# Point mutations in a minibinder against an Adhaeribacter DUF4920 protein

The target is a DUF4920 domain-containing protein from Adhaeribacter. The site addressed here combines a surface of β-strands bearing hydrophobic side chains, an acidic loop and a nearby helix.

Target sequence: MKKILYSTLAVGFLAFAACNKTETQTENTTIEKTKTTAEAGNSYGEKISPDGAIPAAELKSKMAAQDSLEVKITGQIDEVCQNKGCWVTFNMPDGKPMRVMFGEDDFFVPKDVSGKTAIVDGTAFREVVSVDEQRHYLEDAGKPKAEIEAITTPDTTLVFVAKGIIIQNN

The starting minibinder, of 68 residues: QSYPSALVRMQRLAKELSYEFGIKYDPDDAMDVMSLFKARAKKATPEERERLYEEFREEYKKLLRRKQ

A model of the two together, with the target as the first chain:
Amino acid sequence: MKKILYSTLAVGFLAFAACNKTETQTENTTIEKTKTTAEAGNSYGEKISPDGAIPAAELKSKMAAQDSLEVKITGQIDEVCQNKGCWVTFNMPDGKPMRVMFGEDDFFVPKDVSGKTAIVDGTAFREVVSVDEQRHYLEDAGKPKAEIEAITTPDTTLVFVAKGIIIQNN
Amino acid sequence: QSYPSALVRMQRLAKELSYEFGIKYDPDDAMDVMSLFKARAKKATPEERERLYEEFREEYKKLLRRKQ
Repeated sequence: MKKILYSTLAVGFLAFAACNKTETQTENTTIEKTKTTAEAGNSYGEKISPDGAIPAAELKSKMAAQDSLEVKITGQIDEVCQNKGCWVTFNMPDGKPMRVMFGEDDFFVPKDVSGKTAIVDGTAFREVVSVDEQRHYLEDAGKPKAEIEAITTPDTTLVFVAKGIIIQNN
Repeated sequence: QSYPSALVRMQRLAKELSYEFGIKYDPDDAMDVMSLFKARAKKATPEERERLYEEFREEYKKLLRRKQ
């Protein structure tokens, strides 16, 4: 009953030969990493694939002259509805956050997701904001008269209606 | 497709009506009134959508009159 009996060969090979199906474990690990990466985000609404999303920053260019576009985008959440989580805003290059609606209360997100990266699948729409509307908003915000008077042309904003969202943990 | 388009149209109508009444647009009020039309918006034909928007306009005006 010497140390030699337990430290010798056959046991070592079996433990090593747990072979892990390194391929299986590696494949399982790879699958788990892929699933974990896919599951690292929380999904709300209709289940969507994270694949094929374009950056939100490219959305306006991608729309070109279209009034609407079915599209999947990725962006950073700026604000979240604090009442019931029925919309978020995405940061946009022009500094005008884009509102992302979840239908009409079709689904909700947690209220504490500001700053996280998200993927939305749905439809983008072009919205025109008149000079009078723009000036009214700045007046309500208490902006200087010079800034208000600088508004002389209609503006275009985007709004998004999502059927589903993935909010990534980051 | 018609569902997202109808939601955006109703939101635009709410903004326009708020401006016409001199009342600050409230997205929560818009969502509340839009909820009354949700089931129809999901199934609307083109003809039904036009009637839907007319009815939404009248319902939203009622809300705005109560705020005046």

In the starting model, binder helix 1 lies across target F125 and V161 and extends toward target H136, while binder helix 2 meets the target loop at E104 and D106. All structures and binding outcomes described here are computed, and none has been tested by experiment. Each candidate introduces one mutation into the working design, meaning the best binder found up to that point.

(1) The first candidate, P4Q, replaces a proline near the start of helix 1 that rests against target F125 and V161. With P4Q, the binder is expected to bind far less tightly, and the proline stays. No reliable binding pose emerges. A compact, nonpolar ring probably suits this hydrophobic patch better than a flexible, polar glutamine.

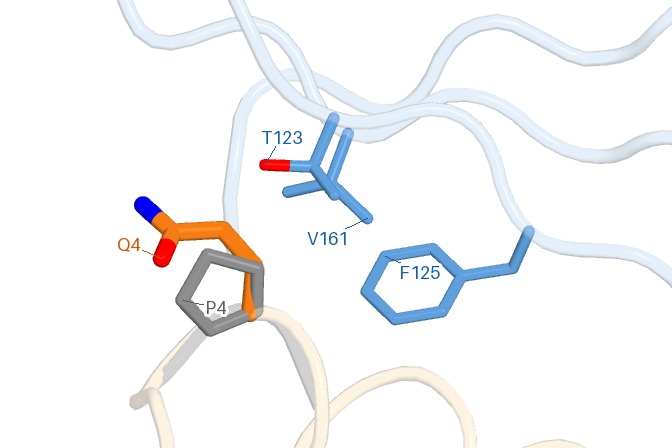
P4Q is overlaid on the earlier pose, with the old side chain in gray, the new one in orange and target T123, F125 and V161 in blue. Here and below, any dashes link polar atoms that lie close in one sampled model; the text goes by what most predictions agree on, which may be fewer bonds.

(2) E16K reverses the charge of a helix 1 residue that has no lasting contact with the target. The mutation makes for a much worse predicted binder and is discarded. The variant cannot be placed with confidence. Direct contacts do not explain this, although another positive charge near binder R12 and K15 might unsettle the helix.

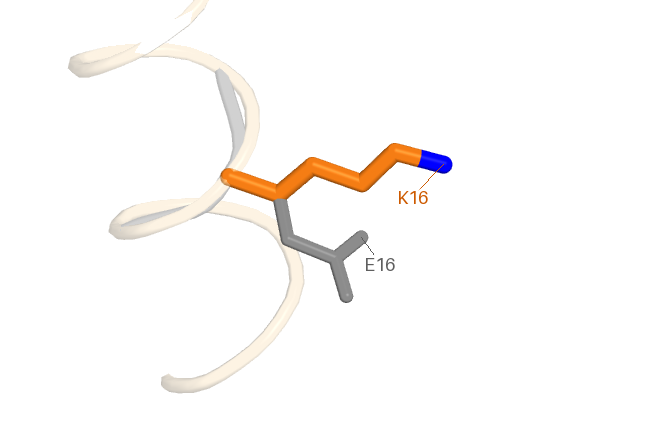
E16K is overlaid on the earlier pose, with no target residue close enough to draw.

(3) V8W enlarges a helix 1 valine that sits against target F125. In terms of predicted binding, the variant is impaired, so valine is retained. Its position on the target becomes uncertain, which suggests that the indole is too large for the space between the helix and the target strands.

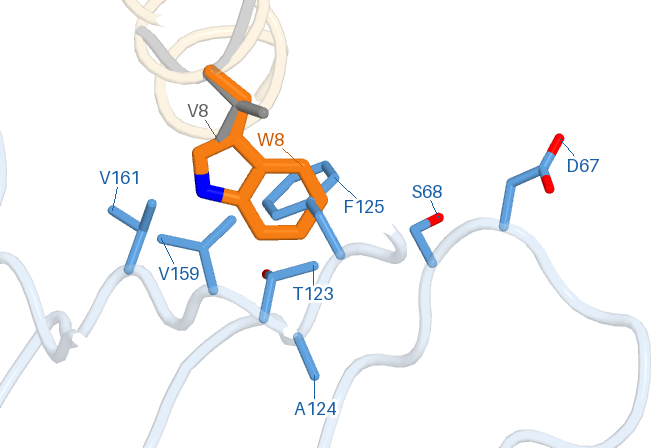
V8W is overlaid on the earlier pose near target T123, F125, V159 and V161.

(4) M34Y alters a helix 2 methionine that only grazes target E104. In this variant, the modelled association is far weaker than in the working design, and the mutation is dropped. No dependable pose is found. A rigid aromatic ring may not fit where methionine can bend, either at the interface or within the binder.

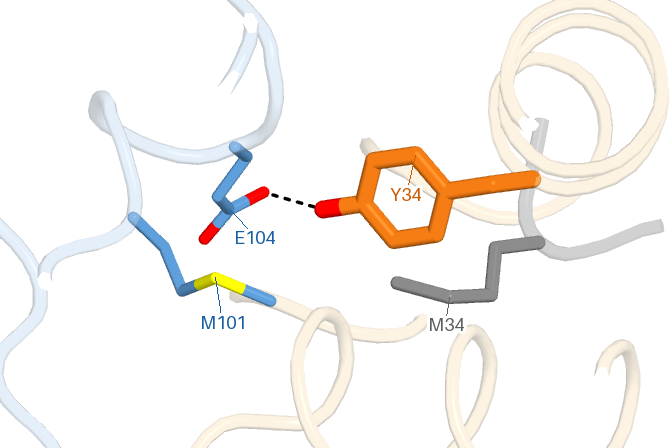
M34Y is shown with target M101 and E104.

(5) L7F puts an aromatic ring in place of a helix 1 leucine that contacts target G103 and E104. With L7F, binding is expected to be much looser, and the working design stands. The model settles on no clear arrangement, possibly because the ring crowds the target loop.

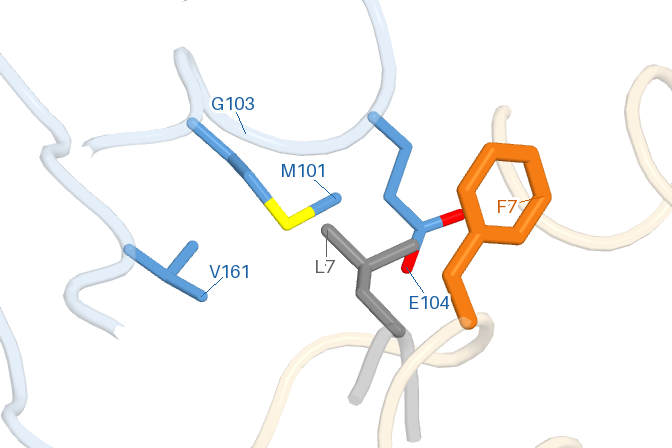
L7F is shown with target M101, G103, E104 and V161.

(6) L7V shortens the same leucine beside target G103 and E104. It makes for an essentially unchanged binder in the prediction and is not adopted. The pose shifts: V7 meets target V161, binder S2 hydrogen-bonds to target E70, and binder P4 reaches target G122. Meanwhile binder P4 and S5 leave target F125, and the backbone of binder S35 loses its hydrogen bond to target E104. The gains and losses appear to cancel.

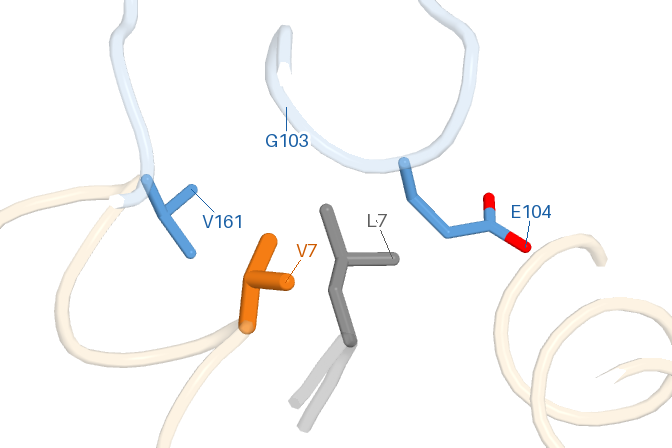
L7V is shown with target G103, E104 and V161.

(7) L7W exchanges that leucine, still against target G103 and E104, for tryptophan. Predicted binding is severely impaired, and leucine remains. The complex has no trustworthy pose. Taken together, the substitutions here suggest that position 7 accommodates a modest aliphatic side chain but lacks room for an aromatic one.

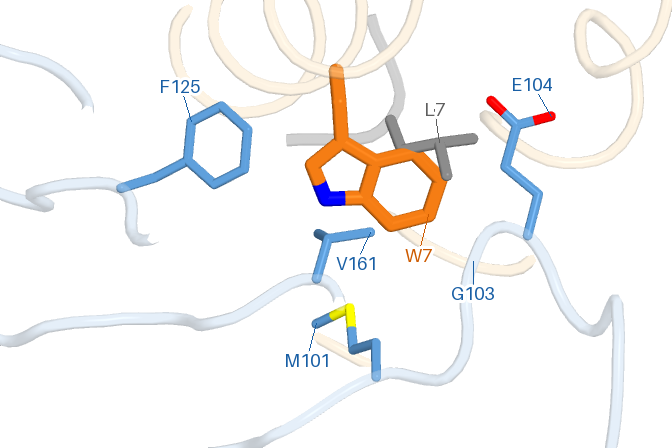
L7W is shown with target M101, G103, E104, F125 and V161.

(8) S5E introduces a longer, acidic side chain at a helix 1 serine that touches target F125. The computed association is far stronger than in the working design, and S5E is carried forward. E5 still lies against F125, but binder Y3 trades target D106 for a hydrogen bond to the backbone of target G103, and binder L7 leaves target E104. On helix 2, P27 now rests on target W87 and D28 hydrogen-bonds to it. The benefit may come from this reseating of the binder more than from the glutamate's own contact.

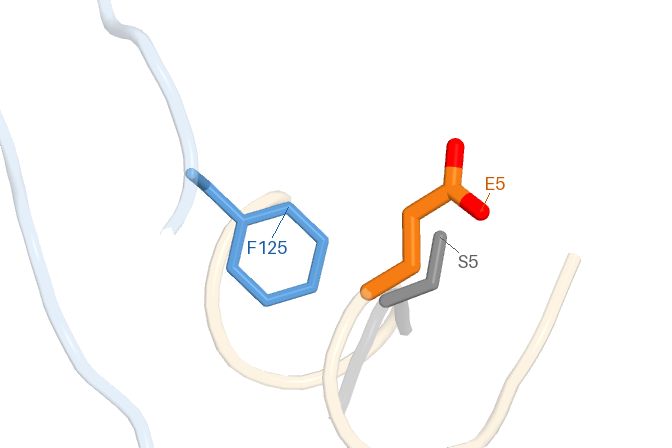
S5E is shown with target F125.

(9) R12L removes a helix 1 arginine that forms a salt bridge with target E127 in the new working design. With R12L, the binder is expected to hold far less tightly, so arginine is kept. Leucine still touches E127 but cannot complement its charge, which likely accounts for the loss.

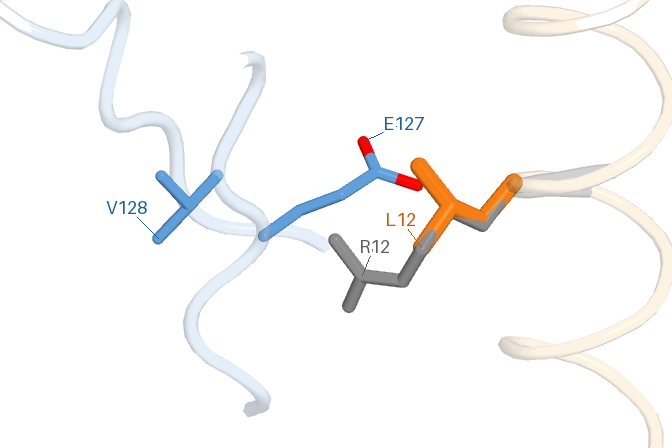
R12L is shown with target E127 and V128, the old binder overlaid on the new pose.

(10) M31W replaces a helix 2 methionine nestled against target C86 and M101. It makes for a worse predicted binder and is set aside. Tryptophan keeps both contacts and adds target F102. Touching more of the target need not mean fitting it better, and the pliable methionine may follow this surface more closely.

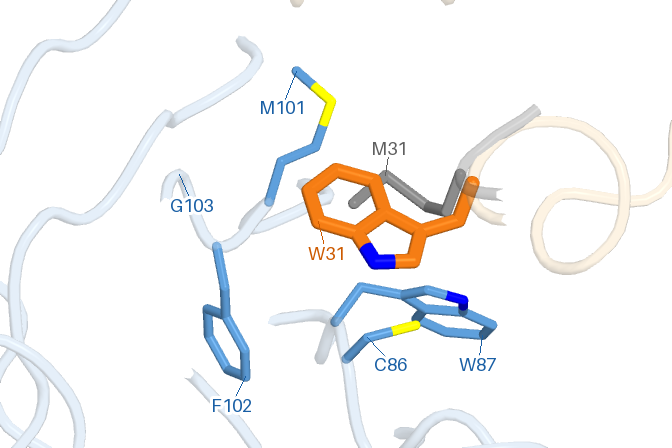
M31W is shown with target C86, W87, M101, F102 and G103.

(11) R57K swaps one basic residue for another on helix 3, at a position with no persistent target contact. Predicted binding is improved, and the working design becomes S5E/R57K. Lysine does not engage the target either, so the contacts leave this gain unexplained.

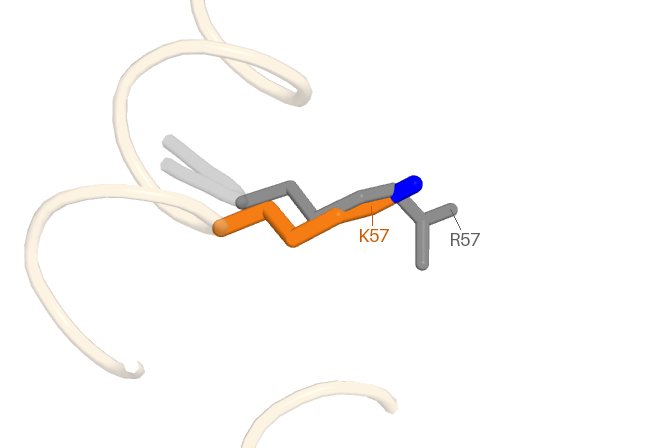
R57K is shown, with no target residue near enough to draw.

(12) A44G removes the methyl group of a binder loop residue that does not steadily touch the target. The modelled association is far weaker than in the working design, and alanine stays. Glycine also remains off the interface, yet binder Y3 loses target G103 and binder V8 loses target E127. Binder L7 moves onto target G103 and E104, and binder R12 hydrogen-bonds to the backbone of target R126. A more flexible loop may change how the helices are presented.

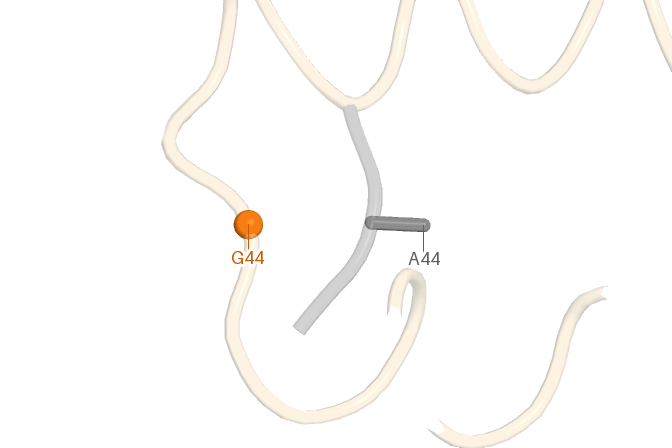
A44G is shown, with no target residue in drawing range.

(13) Y19I replaces a helix 1 tyrosine that leans on E133 and H136 of the target helix. With Y19I, the binder is expected to bind about as tightly, and the working design is left as it is. Isoleucine preserves both contacts, and the backbone of binder I23 gains a hydrogen bond to target H136. Nonpolar bulk seems sufficient here, without the ring or its hydroxyl.

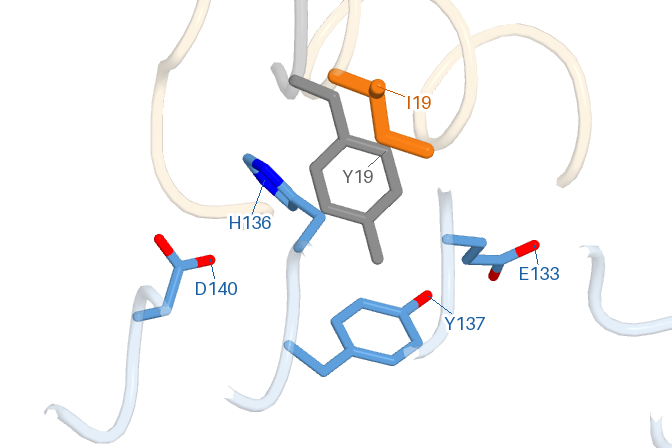
Y19I is shown with target E133, H136, Y137 and D140.

(14) D28Q lengthens and neutralizes a helix 2 aspartate that touches target N83 and hydrogen-bonds to target W87. It makes for a far worse binder in the model and is rejected. No convincing pose remains. The short carboxylate is probably well placed to accept a hydrogen bond from the indole, a geometry that glutamine may not reproduce.

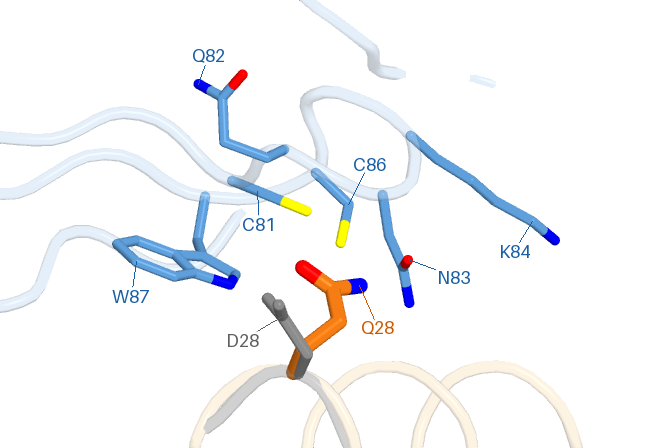
D28Q is overlaid on the earlier pose near target C81, N83, C86 and W87.

(15) K42N changes a helix 2 lysine that forms a salt bridge with target E104. Computed binding is impaired, so lysine is retained. Asparagine makes no stable target contact, presumably because it is short and uncharged. New contacts from binder L7 to target V161 and from binder R12 to the backbone of target V128 apparently do not compensate.

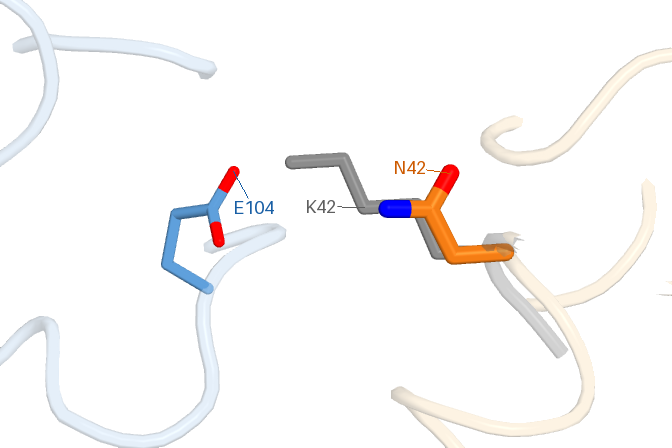
K42N is shown with target E104.

(16) E5Y returns to position 5, where glutamate lies against target F125. The predicted association is much weaker than in the working design, which keeps E5. Tyrosine also contacts F125, but binder Y3 parts from target G103 and binder V8 from target E127. Binder L7 gains target G103, while binder K38 gains a hydrogen bond to the backbone of target E104 and a salt bridge with target D106. Since serine, glutamate and tyrosine all reach F125, their differences probably lie in how they seat the whole binder.

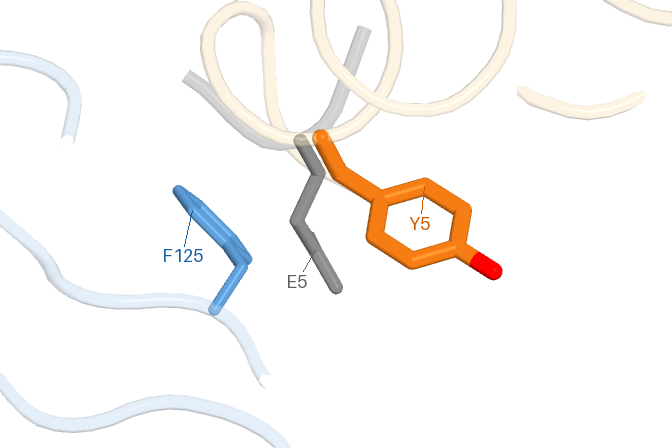
E5Y is shown with target F125.

(17) M34F substitutes phenylalanine for the helix 2 methionine that now just brushes target M101. With M34F, binding is expected to be far looser, and the mutation is not kept. As with M34Y, the pose is unresolved, which points to the shared aromatic ring, more than the tyrosine hydroxyl, as the likely difficulty.

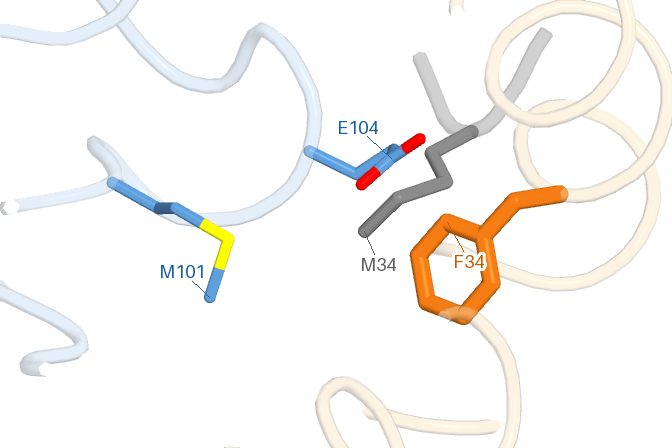
M34F is shown with target M101 and E104.

(18) V8P alters the helix 1 valine now surrounded by target M101, F125, E127 and V159. It makes for a much poorer predicted binder, and valine stays. The model offers no secure placement. Proline lacks the amide hydrogen needed for helical hydrogen bonding and may distort the helix where it fits closely against the target.

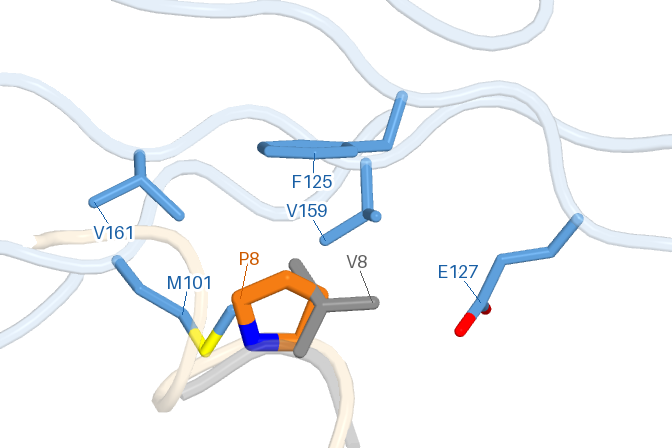
V8P is overlaid on the earlier pose near target M101, F125, E127, V159 and V161.

(19) Y3H replaces a helix 1 tyrosine that rests on target G103 and hydrogen-bonds to its backbone. Predicted binding is greatly impaired, and tyrosine is kept. Histidine only skims target G103 and E104. Binder L7 picks up G103, but binder K24 loses target D140 and binder K38 loses target D105. The smaller ring probably cannot reach far enough to maintain the hydrogen bond.

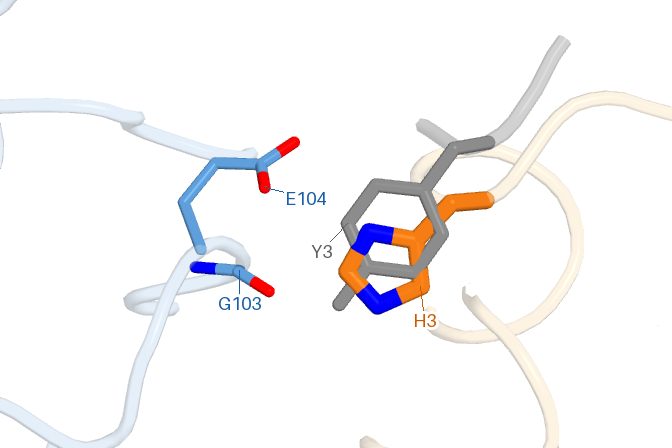
Y3H is shown with target G103 and E104.

The best design overall is S5E/R57K, which has a confidently modelled interface and is predicted to bind far better than the starting minibinder.

Final sequence: QSYPEALVRMQRLAKELSYEFGIKYDPDDAMDVMSLFKARAKKATPEERERLYEEFKEEYKKLLRRKQ

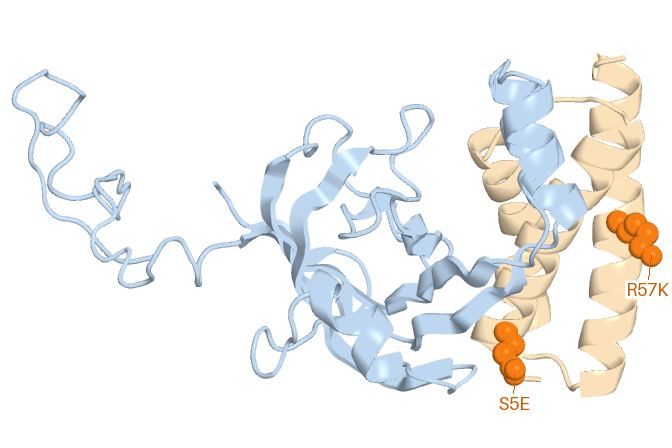
The final complex is shown with the target in pale blue, the binder in pale orange and the side chains changed by S5E/R57K as orange spheres.

The predictions favor a binder that covers the target's hydrophobic strand surface with compact side chains: P4 against target F125 and V161, and V8 among target M101, F125 and V159. Beside them, glutamate is preferred to serine or tyrosine at binder position 5. On helix 2, the flexible M31 lies against target C86, W87 and M101, and P27 also rests on W87.

Around this center, the models favor polar groups of suitable reach and charge. Binder Y3 hydrogen-bonds to the backbone of target G103, and the short, acidic D28 to target W87. Long, basic side chains at binder positions 12 and 42 pair with target E127 and E104, respectively. There is more latitude at position 7, which accepts leucine or valine, and at position 19, which accepts tyrosine or isoleucine.

The predictions disfavor aromatic bulk at binder positions 7, 8, 31 and 34, proline at position 8, glutamine at positions 4 and 28, and removal of either salt bridge. Away from the interface they favor E16 over lysine, A44 over glycine and K57 over arginine, for reasons that direct contacts do not reveal.